# Side-chain swaps in a nanobody against a Ner family regulatory protein

The target was a Ner family regulatory protein from Enterobacterales. Its binding site spanned helices and loops that presented acidic, basic and hydrophobic side chains close together.

Target sequence: MNMQKTDWHTADIIAALRKKGTSLAEVSRNAGLSSSTLANALSRPWPKGEWLIARAIDVHPAEIWPSRYYHPVTHELLDREKLMRRLPHNERKTTTPTTNSTP

Starting nanobody: EVQLVESGGGLVQPGGSLRLSCAASRFSLEYYRNYWVRQAPGKGLEWVSEISVFGKTIKYPDSVKGRFTISRDNAKNTLYLQMNSLRPEDTAVYYCAASIRRVDPGSSDLPFDYRGQGTLVTVSS

In silico complex, binder last:
Amino acid sequence: MNMQKTDWHTADIIAALRKKGTSLAEVSRNAGLSSSTLANALSRPWPKGEWLIARAIDVHPAEIWPSRYYHPVTHELLDREKLMRRLPHNERKTTTPTTNSTP
Amino acid sequence: EVQLVESGGGLVQPGGSLRLSCAASRFSLEYYRNYWVRQAPGKGLEWVSEISVFGKTIKYPDSVKGRFTISRDNAKNTLYLQMNSLRPEDTAVYYCAASIRRVDPGSSDLPFDYRGQGTLVTVSS
């Protein structure tokens, strides 16, 4: 049984970066982005930005944002880039309307 | 099909050395915390070493510090444990493990995301 998992608060992410001797703006610039661009990962799902932050902190991004990386029912770790490119087979079946035409 | 496969165990005399290997398939070790843990006969799992997700932090308990060295070859997707100055109390089955979240060494749960089947190390005259 998995323990409850909650996303880190933004303040905790910023503090973790500071403990590593860096900042969100510095990580953003070192990745070739504008100083403010990486902040978008704090507000919304963005796997590339999440991995940049997670690498600077030295954790997997699923530790920082469990809500973005774990399935809410099965608690399986999701590959969010793979999920975005391909819908899960079972979810596709459950969302397809059933026809009334019975053979 | 995700597997961790340990190798390199065997019989060695006290004071000897062994190098354990752990090959991972179907996932990348470099994106997880990696651990070596061991289980001596009749005892629970004991944490032996940890390497952080991106390799920036490496930790050992005092019982093995200075004698054991964890390393990871990301190109080969393989974790290693170099064990020197082995003692009879190091006799155990050694497991490699991987986890997203840090596994507390004092926890009885040890909820690793993946763990291998182990390799036996026997240190005896």
């Amino acid at each position: 049984m998995n323990m409850q998992k909650t996303d880190w608060h933004t303040a905790d992410i910023i503090a973790a970066l500071r403990k590593k001797g860096t900042s969100l703006a510095e990580v953003s610039r070192n990745a070739g982005l504008s100083s403010s661009t990486l902040a978008n990962a704090l507000s919304r799902p963005w796997p590339k930005g999440e991995w940049l932050i997670a690498r600077a902190i030295d954790v997997h991004p699923a530790e920082i944002w469990p809500s973005r990386y774990y399935h809410p029912v099965t608690h399986e770790l999701l590959d969010r880039e793979k999920l975005m490119r391909r819908l899960p087979h079972n979810e596709r079946k459950t969302t397809t309307p059933t026809t009334n035409s019975t053979p | 099909e995700v597997q961790l496969v340990e190798s390199g165990g065997g019989l060695v005399q006290p004071g000897g050395s062994l190098r354990l290997s752990c090959a991972a398939s179907r996932f990348s070790l470099e994106y997880y915390r990696n651990y070596w843990v061991r289980q001596a006969p009749g005892k629970g799992l004991e944490w032996v070493s940890e390497i952080s997700v991106f390799g920036k932090t490496i930790k050992y308990p005092d019982s093995v510090k200075g004698r054991f060295t964890i390393s990871r070859d990301n190109a080969k997707n393989t974790l290693y444990l170099q064990m020197n100055s082995l003692r009879p109390e190091d006799t155990a089955v050694y497991y490699c493990a991987a986890s997203i979240r840090r596994v507390d060494p004092g926890s009885s749960d040890l909820p690793f995301d993946y763990r291998g089947q182990g390799t036996l190390v026997t240190v005896s005259s």

All structures and binding outcomes were computed from modelled interfaces, not measured. Numbering is sequential along each chain rather than by an antibody scheme, and residues belong to the binder unless marked as the target's.

In the starting design, CDR2 gathered around target Asp58, hydrogen-bonding to it through Ser52 and the backbones of Phe54 and Lys56. In CDR1, Tyr31 lay against target Trp51, and Arg33 formed a salt bridge with target Glu63. In CDR3, Ile100 rested on target His60 and Leu77, and Arg101 on target Lys5.

## Val53Tyr

Predicted affinity following Val53Tyr was far lower. The CDR2 valine had nestled against target Val59, whereas the variant had no reliable pose. The aromatic ring was probably too large for that space. The starting design remained the running best.

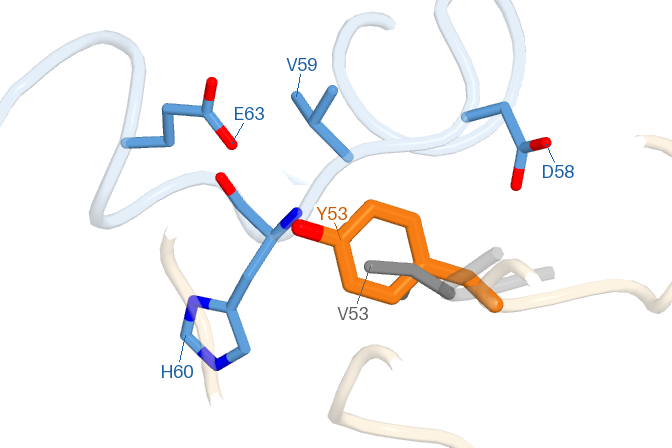
Val53Tyr, overlaid on the earlier pose near target Asp58, Val59 and His60, with the old side chain gray, the new one orange and target residues blue. Only one of the repeated predictions is pictured each time, with dashes for its possible hydrogen bonds; a bond that most other predictions lack is treated as absent in the text.

## Lys56Arg + Asp109Asn

Lys56Arg + Asp109Asn was predicted to enhance binding and became the running best. Like the lysine, Arg56 hydrogen-bonded to the backbone of target Arg55 and engaged target Asp58. Position 109 in CDR3 made no stable contact in either form. The pose moved, but the contacts did not explain the gain, and neither swap could be credited alone.

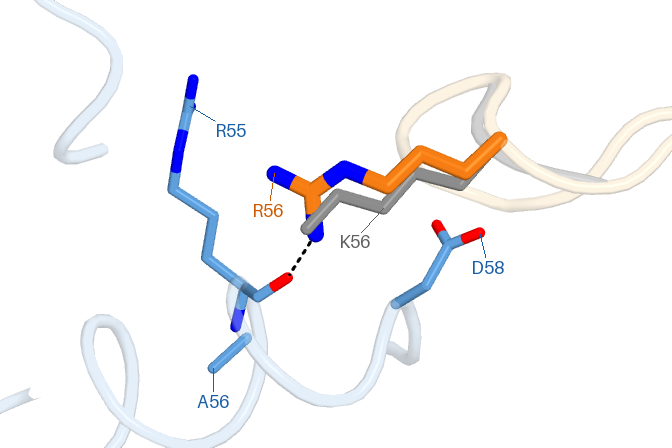
Lys56Arg near target Arg55, Ala56 and Asp58, with the old binder overlaid on the new pose.

## Arg33Lys

With Arg33Lys, binding was expected to decrease relative to the running best. The salt bridge to target Glu63 survived in a shifted pose, so positive charge alone seemed insufficient. Arginine's longer reach and flat guanidinium group may suit that carboxylate better. Arg33 was kept.

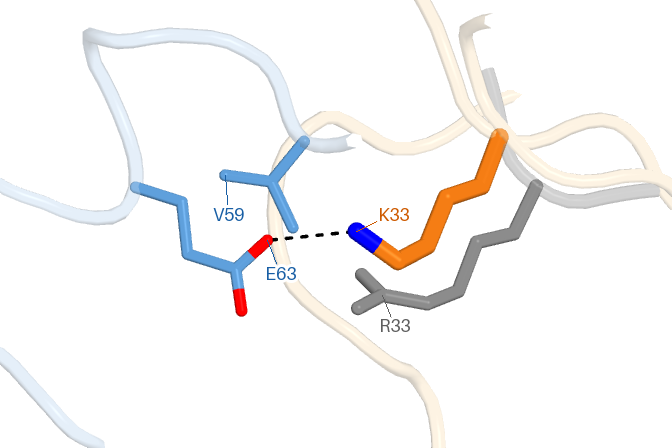
Arg33Lys beside target Val59 and Glu63.

## Arg26Gln + Tyr32Ala

The Arg26Gln + Tyr32Ala variant showed weaker modelled binding and was dropped. Neither residue at position 26 made a lasting contact. Tyr32, also in CDR1, had grazed target Leu77; alanine lost that touch, and the binder shifted. The ring may have supported the loop, although its effect was not isolated.

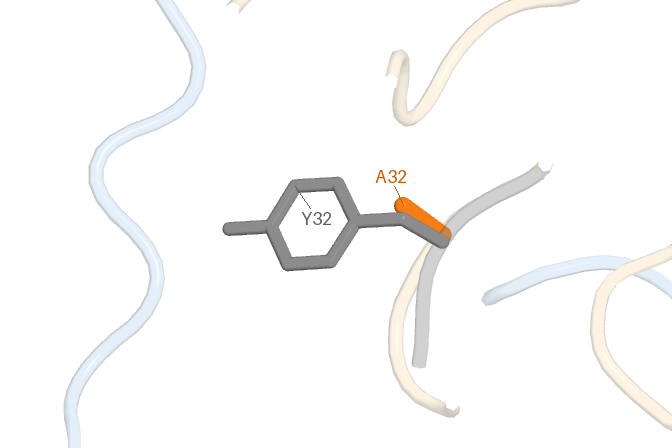
Tyr32Ala, with the old binder overlaid on the new pose and no target residue close enough to draw.

## Phe54Lys + Arg101Trp

Phe54Lys + Arg101Trp was predicted to perform worse than the running best and was set aside. Lys54 retained the phenylalanine's contacts with target Arg55 and Asp58 but lost target Trp51. Trp101 removed a positive charge beside target Lys5 while still touching it, reached target Ala62 and Glu63, and hydrogen-bonded to target Tyr70.

As the pose moved, Tyr32 met target His60 and Val53 engaged target Asp58, but Arg56 lost its bond to target Arg55 and its packing against target Asp58. The new contacts apparently did not offset the losses.

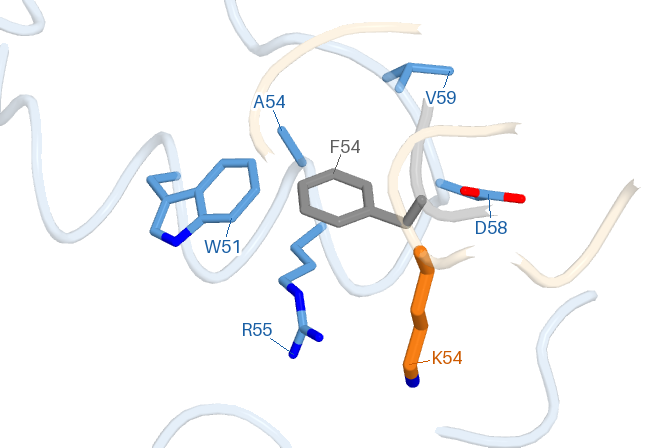
Phe54Lys among target Trp51, Arg55 and Asp58.

## Phe54Leu + Thr57Val

Incorporating Phe54Leu + Thr57Val reduced computed affinity, and neither swap was kept. Leucine also held target Arg55 and Asp58 but missed target Trp51. Thr57 had brushed target Lys20 and Asp58, and valine brushed only the latter. In the altered pose, Tyr32 reached target His60, and Val53 gained target Trp51 and a backbone bond to target Asp58. Arg56 lost the same contacts as in the preceding variant. Hydrophobicity alone may not replace the ring at position 54.

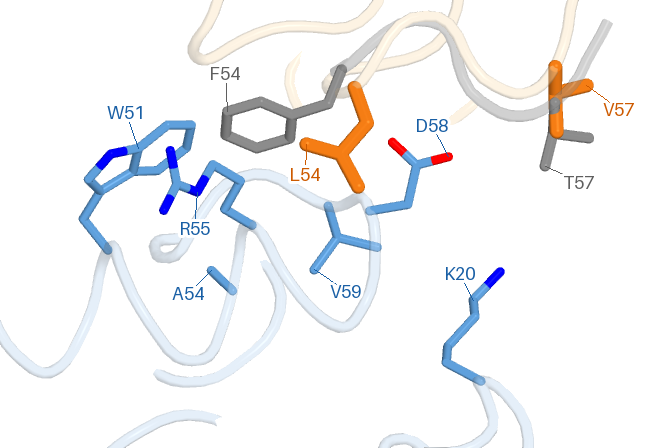
Phe54Leu + Thr57Val near target Lys20, Trp51, Arg55 and Asp58.

## Arg102Pro

Predicted affinity following Arg102Pro was higher, and the swap was carried forward. The arginine had made no persistent contact, while proline lightly touched target Glu63 in an adjusted pose. So faint a contact seemed an unlikely cause. Proline restricts the backbone and may have held CDR3 in a favorable shape.

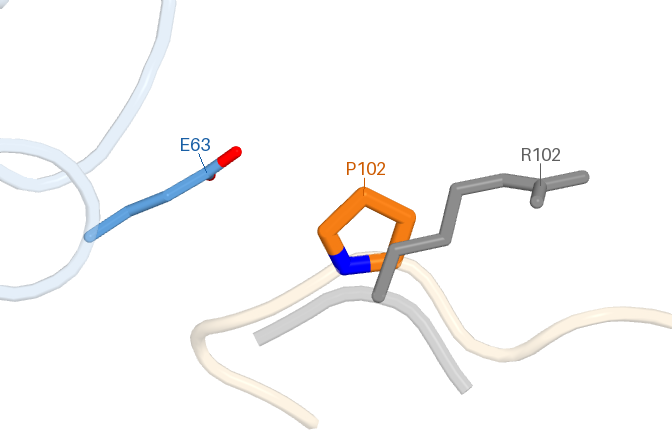
Arg102Pro beside target Glu63.

## Glu30Ser + Tyr31Glu

Glu30Ser + Tyr31Glu was predicted to enhance binding and became the running best. Position 30 had no stable contact before or after, and Glu31 lay against target Trp51 as the tyrosine had. The binder shifted, and Val53 gained a backbone hydrogen bond to target Asp58. Moving the negative charge one position along CDR1 may have helped CDR2 settle, but the two contributions could not be separated.

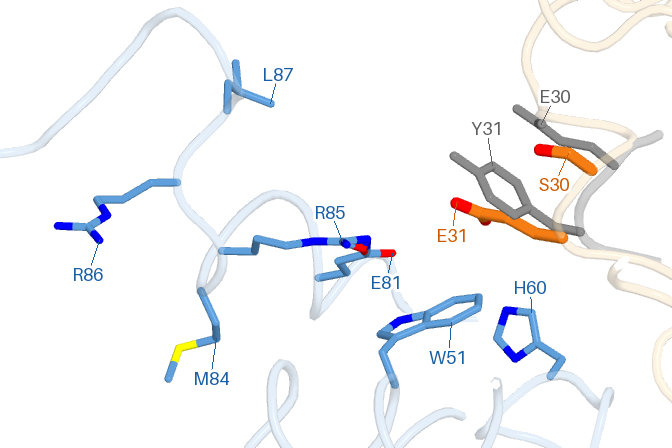
Glu30Ser + Tyr31Glu with target Trp51, His60, Arg85 and Arg86.

## Tyr32Ala + Arg56Lys

With Tyr32Ala + Arg56Lys, binding was expected to fall far below the running best, which stayed in place. Alanine again lost the light touch on target Leu77. Lys56 kept the bond to the backbone of target Arg55, avoided arginine's close approach to that residue's positive charge, and added a backbone bond to target Asp58. However, the pose changed: although Pro102 settled against target Glu63, Val53 lost its bond to target Asp58, and Ile100 left target Ala62 and Glu63. Those indirect losses may explain the drop.

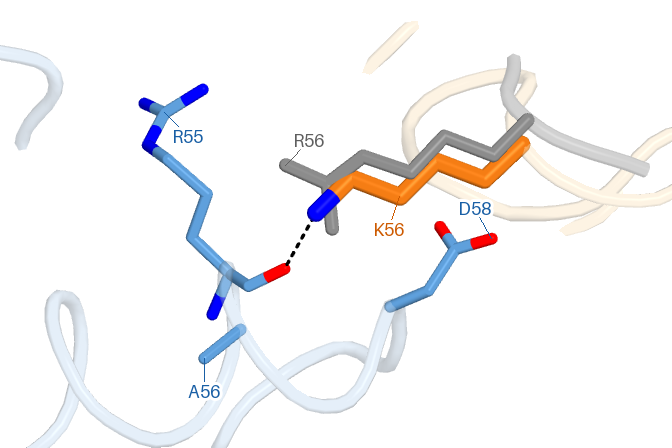
Arg56Lys near target Arg55, Ala56 and Asp58.

## Ser52Asn + Arg56Lys

The Ser52Asn + Arg56Lys variant showed far weaker modelled binding and was discarded. Ser52 had hydrogen-bonded to target Asp58, with Arg56 lying against the same residue, but the variant could not be placed reliably. Because lysine had allowed a defined pose in other designs, crowding by the larger asparagine was a plausible, unproven cause.

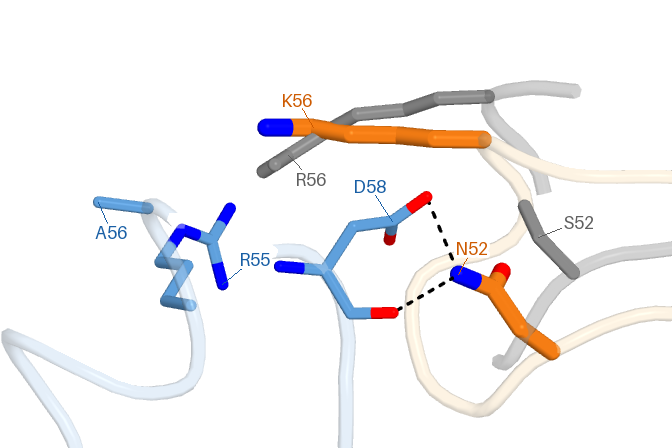
Ser52Asn + Arg56Lys near target Arg55, Ala56 and Asp58.

## Val53Lys

Val53Lys was predicted to perform far worse than the running best. Valine had combined a backbone bond to target Asp58 with nonpolar contact to target Val59, and lysine left no credible pose. Together with the tyrosine result, this suggested a snug site unsuited to long or bulky side chains. Val53 was retained.

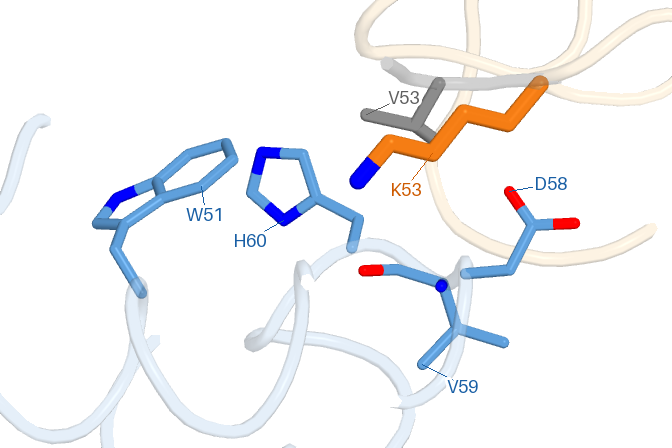
Val53Lys among target Trp51, Asp58, Val59 and His60.

## Arg56Lys + Ile100Asn

Incorporating Arg56Lys + Ile100Asn sharply reduced computed affinity, and the pair was rejected. Arg56 had engaged target Arg55 and Asp58, while Ile100 had covered target His60, Ala62, Glu63 and Leu77. No dependable pose emerged for the variant. A polar amide is costly to bury and probably suited that patch poorly, though Lys56 may also have contributed.

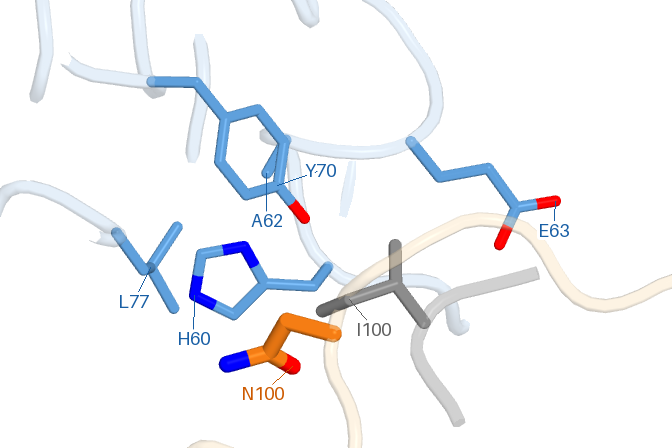
Ile100Asn near target His60, Ala62, Glu63 and Leu77.

## Val53Asn + Phe54Tyr

Predicted affinity following Val53Asn + Phe54Tyr was far lower, leaving the running best unchanged. Asn53 preserved valine's contacts and also pressed against target Asp58. Tyr54 gained a hydrogen bond to target Arg55 but lost target Trp51. Arg56 switched its bond from the backbone of target Arg55 to that of target Ala56, and Pro102 replaced Ile100 against target Glu63. Added polarity seemed a poor trade for nonpolar packing.

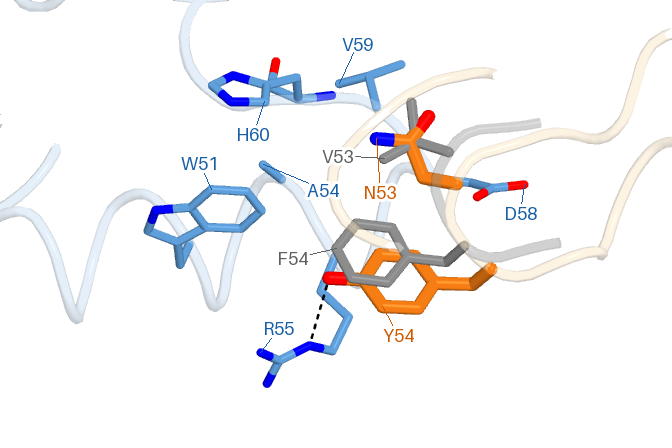
Val53Asn + Phe54Tyr with target Trp51, Arg55, Asp58 and Val59.

## Arg33Gly + Phe54Tyr

Arg33Gly + Phe54Tyr was predicted to weaken binding greatly and was not kept. The variant had no trustworthy pose. Glycine removed the side chain that had bridged to target Glu63, while tyrosine added a hydroxyl to the ring that had rested on target Trp51. Either swap could have unsettled the interface.

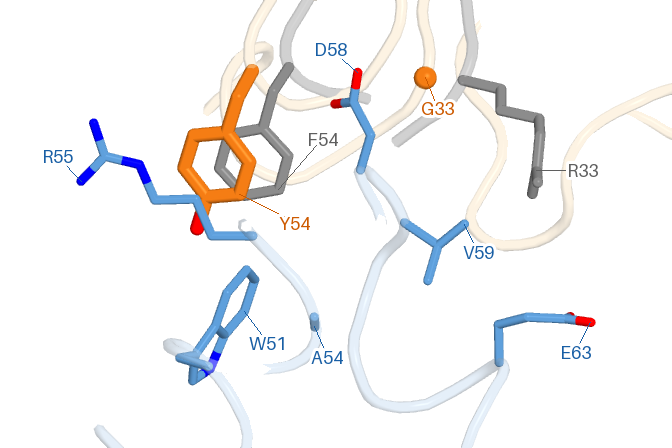
Arg33Gly + Phe54Tyr with target Trp51, Arg55, Asp58 and Glu63.

## Tyr32Ile + Ile100Ser

With Tyr32Ile + Ile100Ser, binding was expected to decrease steeply, so the running best stood. Ile32 exchanged a faint contact with target Leu77 for packing against target His60. Ser100 kept target His60 and Leu77 and hydrogen-bonded to target Tyr70, but lost target Ala62 and Glu63. The shifted pose also brought Val53 against target His60 and Pro102 against target Glu63. These gains may not have compensated for the nonpolar bulk lost at position 100.

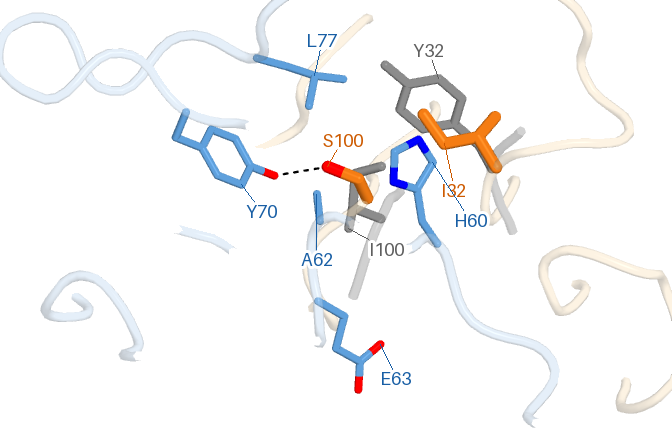
Tyr32Ile + Ile100Ser near target His60, Ala62, Glu63, Tyr70 and Leu77.

## Arg56Leu + Arg101Lys

The Arg56Leu + Arg101Lys variant showed far weaker modelled binding and was dropped. Leucine still lay against target Asp58, but its side chain could not hydrogen-bond to the backbone of target Arg55. Lys101 kept the contact with target Lys5 while bringing like charges close. Val53 also lost its bond to target Asp58, and Ile100 lost target Ala62 and Glu63, suggesting that both loops had loosened.

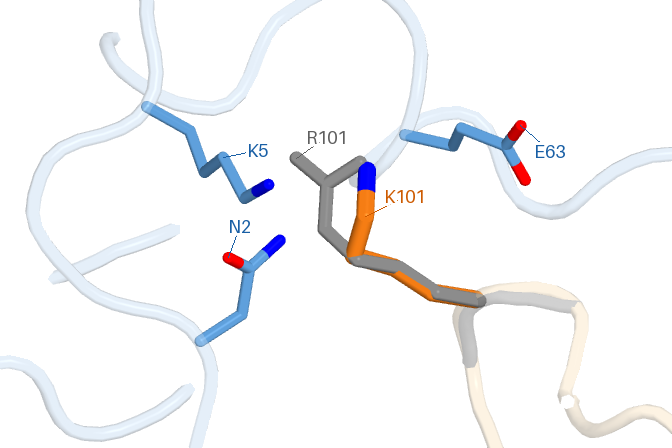
Arg101Lys near target Asn2, Lys5 and Glu63, with the old binder overlaid on the new pose.

## The best design and what the target favored

The best design carried Glu30Ser + Tyr31Glu + Lys56Arg + Arg102Pro + Asp109Asn. It had a confidently modelled interface and was predicted to bind far better than the starting nanobody.

Final sequence: EVQLVESGGGLVQPGGSLRLSCAASRFSLSEYRNYWVRQAPGKGLEWVSEISVFGRTIKYPDSVKGRFTISRDNAKNTLYLQMNSLRPEDTAVYYCAASIRPVDPGSSNLPFDYRGQGTLVTVSS

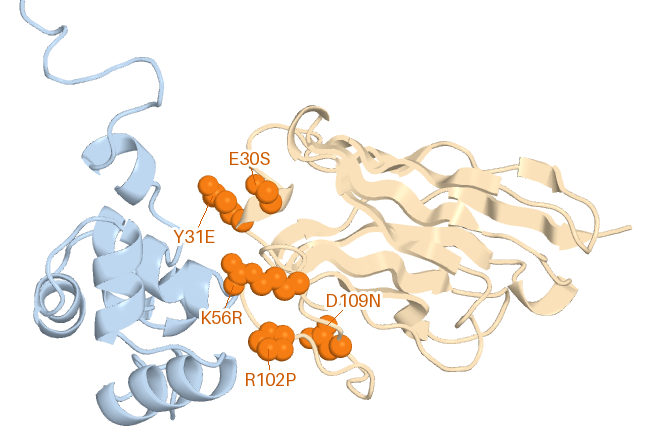
The whole final complex, with the target pale blue, the binder pale orange and side chains that differ from the start as orange spheres.

The predictions favored a CDR2 fitted closely around target Asp58: a small hydrogen-bonding serine at 52, a compact valine at 53 against target Val59, a phenylalanine at 54 reaching target Trp51, and an arginine at 56 bonded to the backbone of target Arg55. They also favored Arg33 paired with target Glu63, and a branched, nonpolar Ile100 across target His60, Ala62, Glu63 and Leu77. At the edges, Glu31 met target Trp51, Arg101 met target Lys5, and Pro102 helped despite little contact.

The predictions disfavored long or bulky residues at 53 and lysine at 33. Less certainly, since the evidence came from paired swaps, they disfavored polar residues at 100 and replacement of Tyr32, Ser52, Phe54 or Arg56. Extra hydrogen bonds did not rescue variants that gave up packing at Phe54 or Ile100.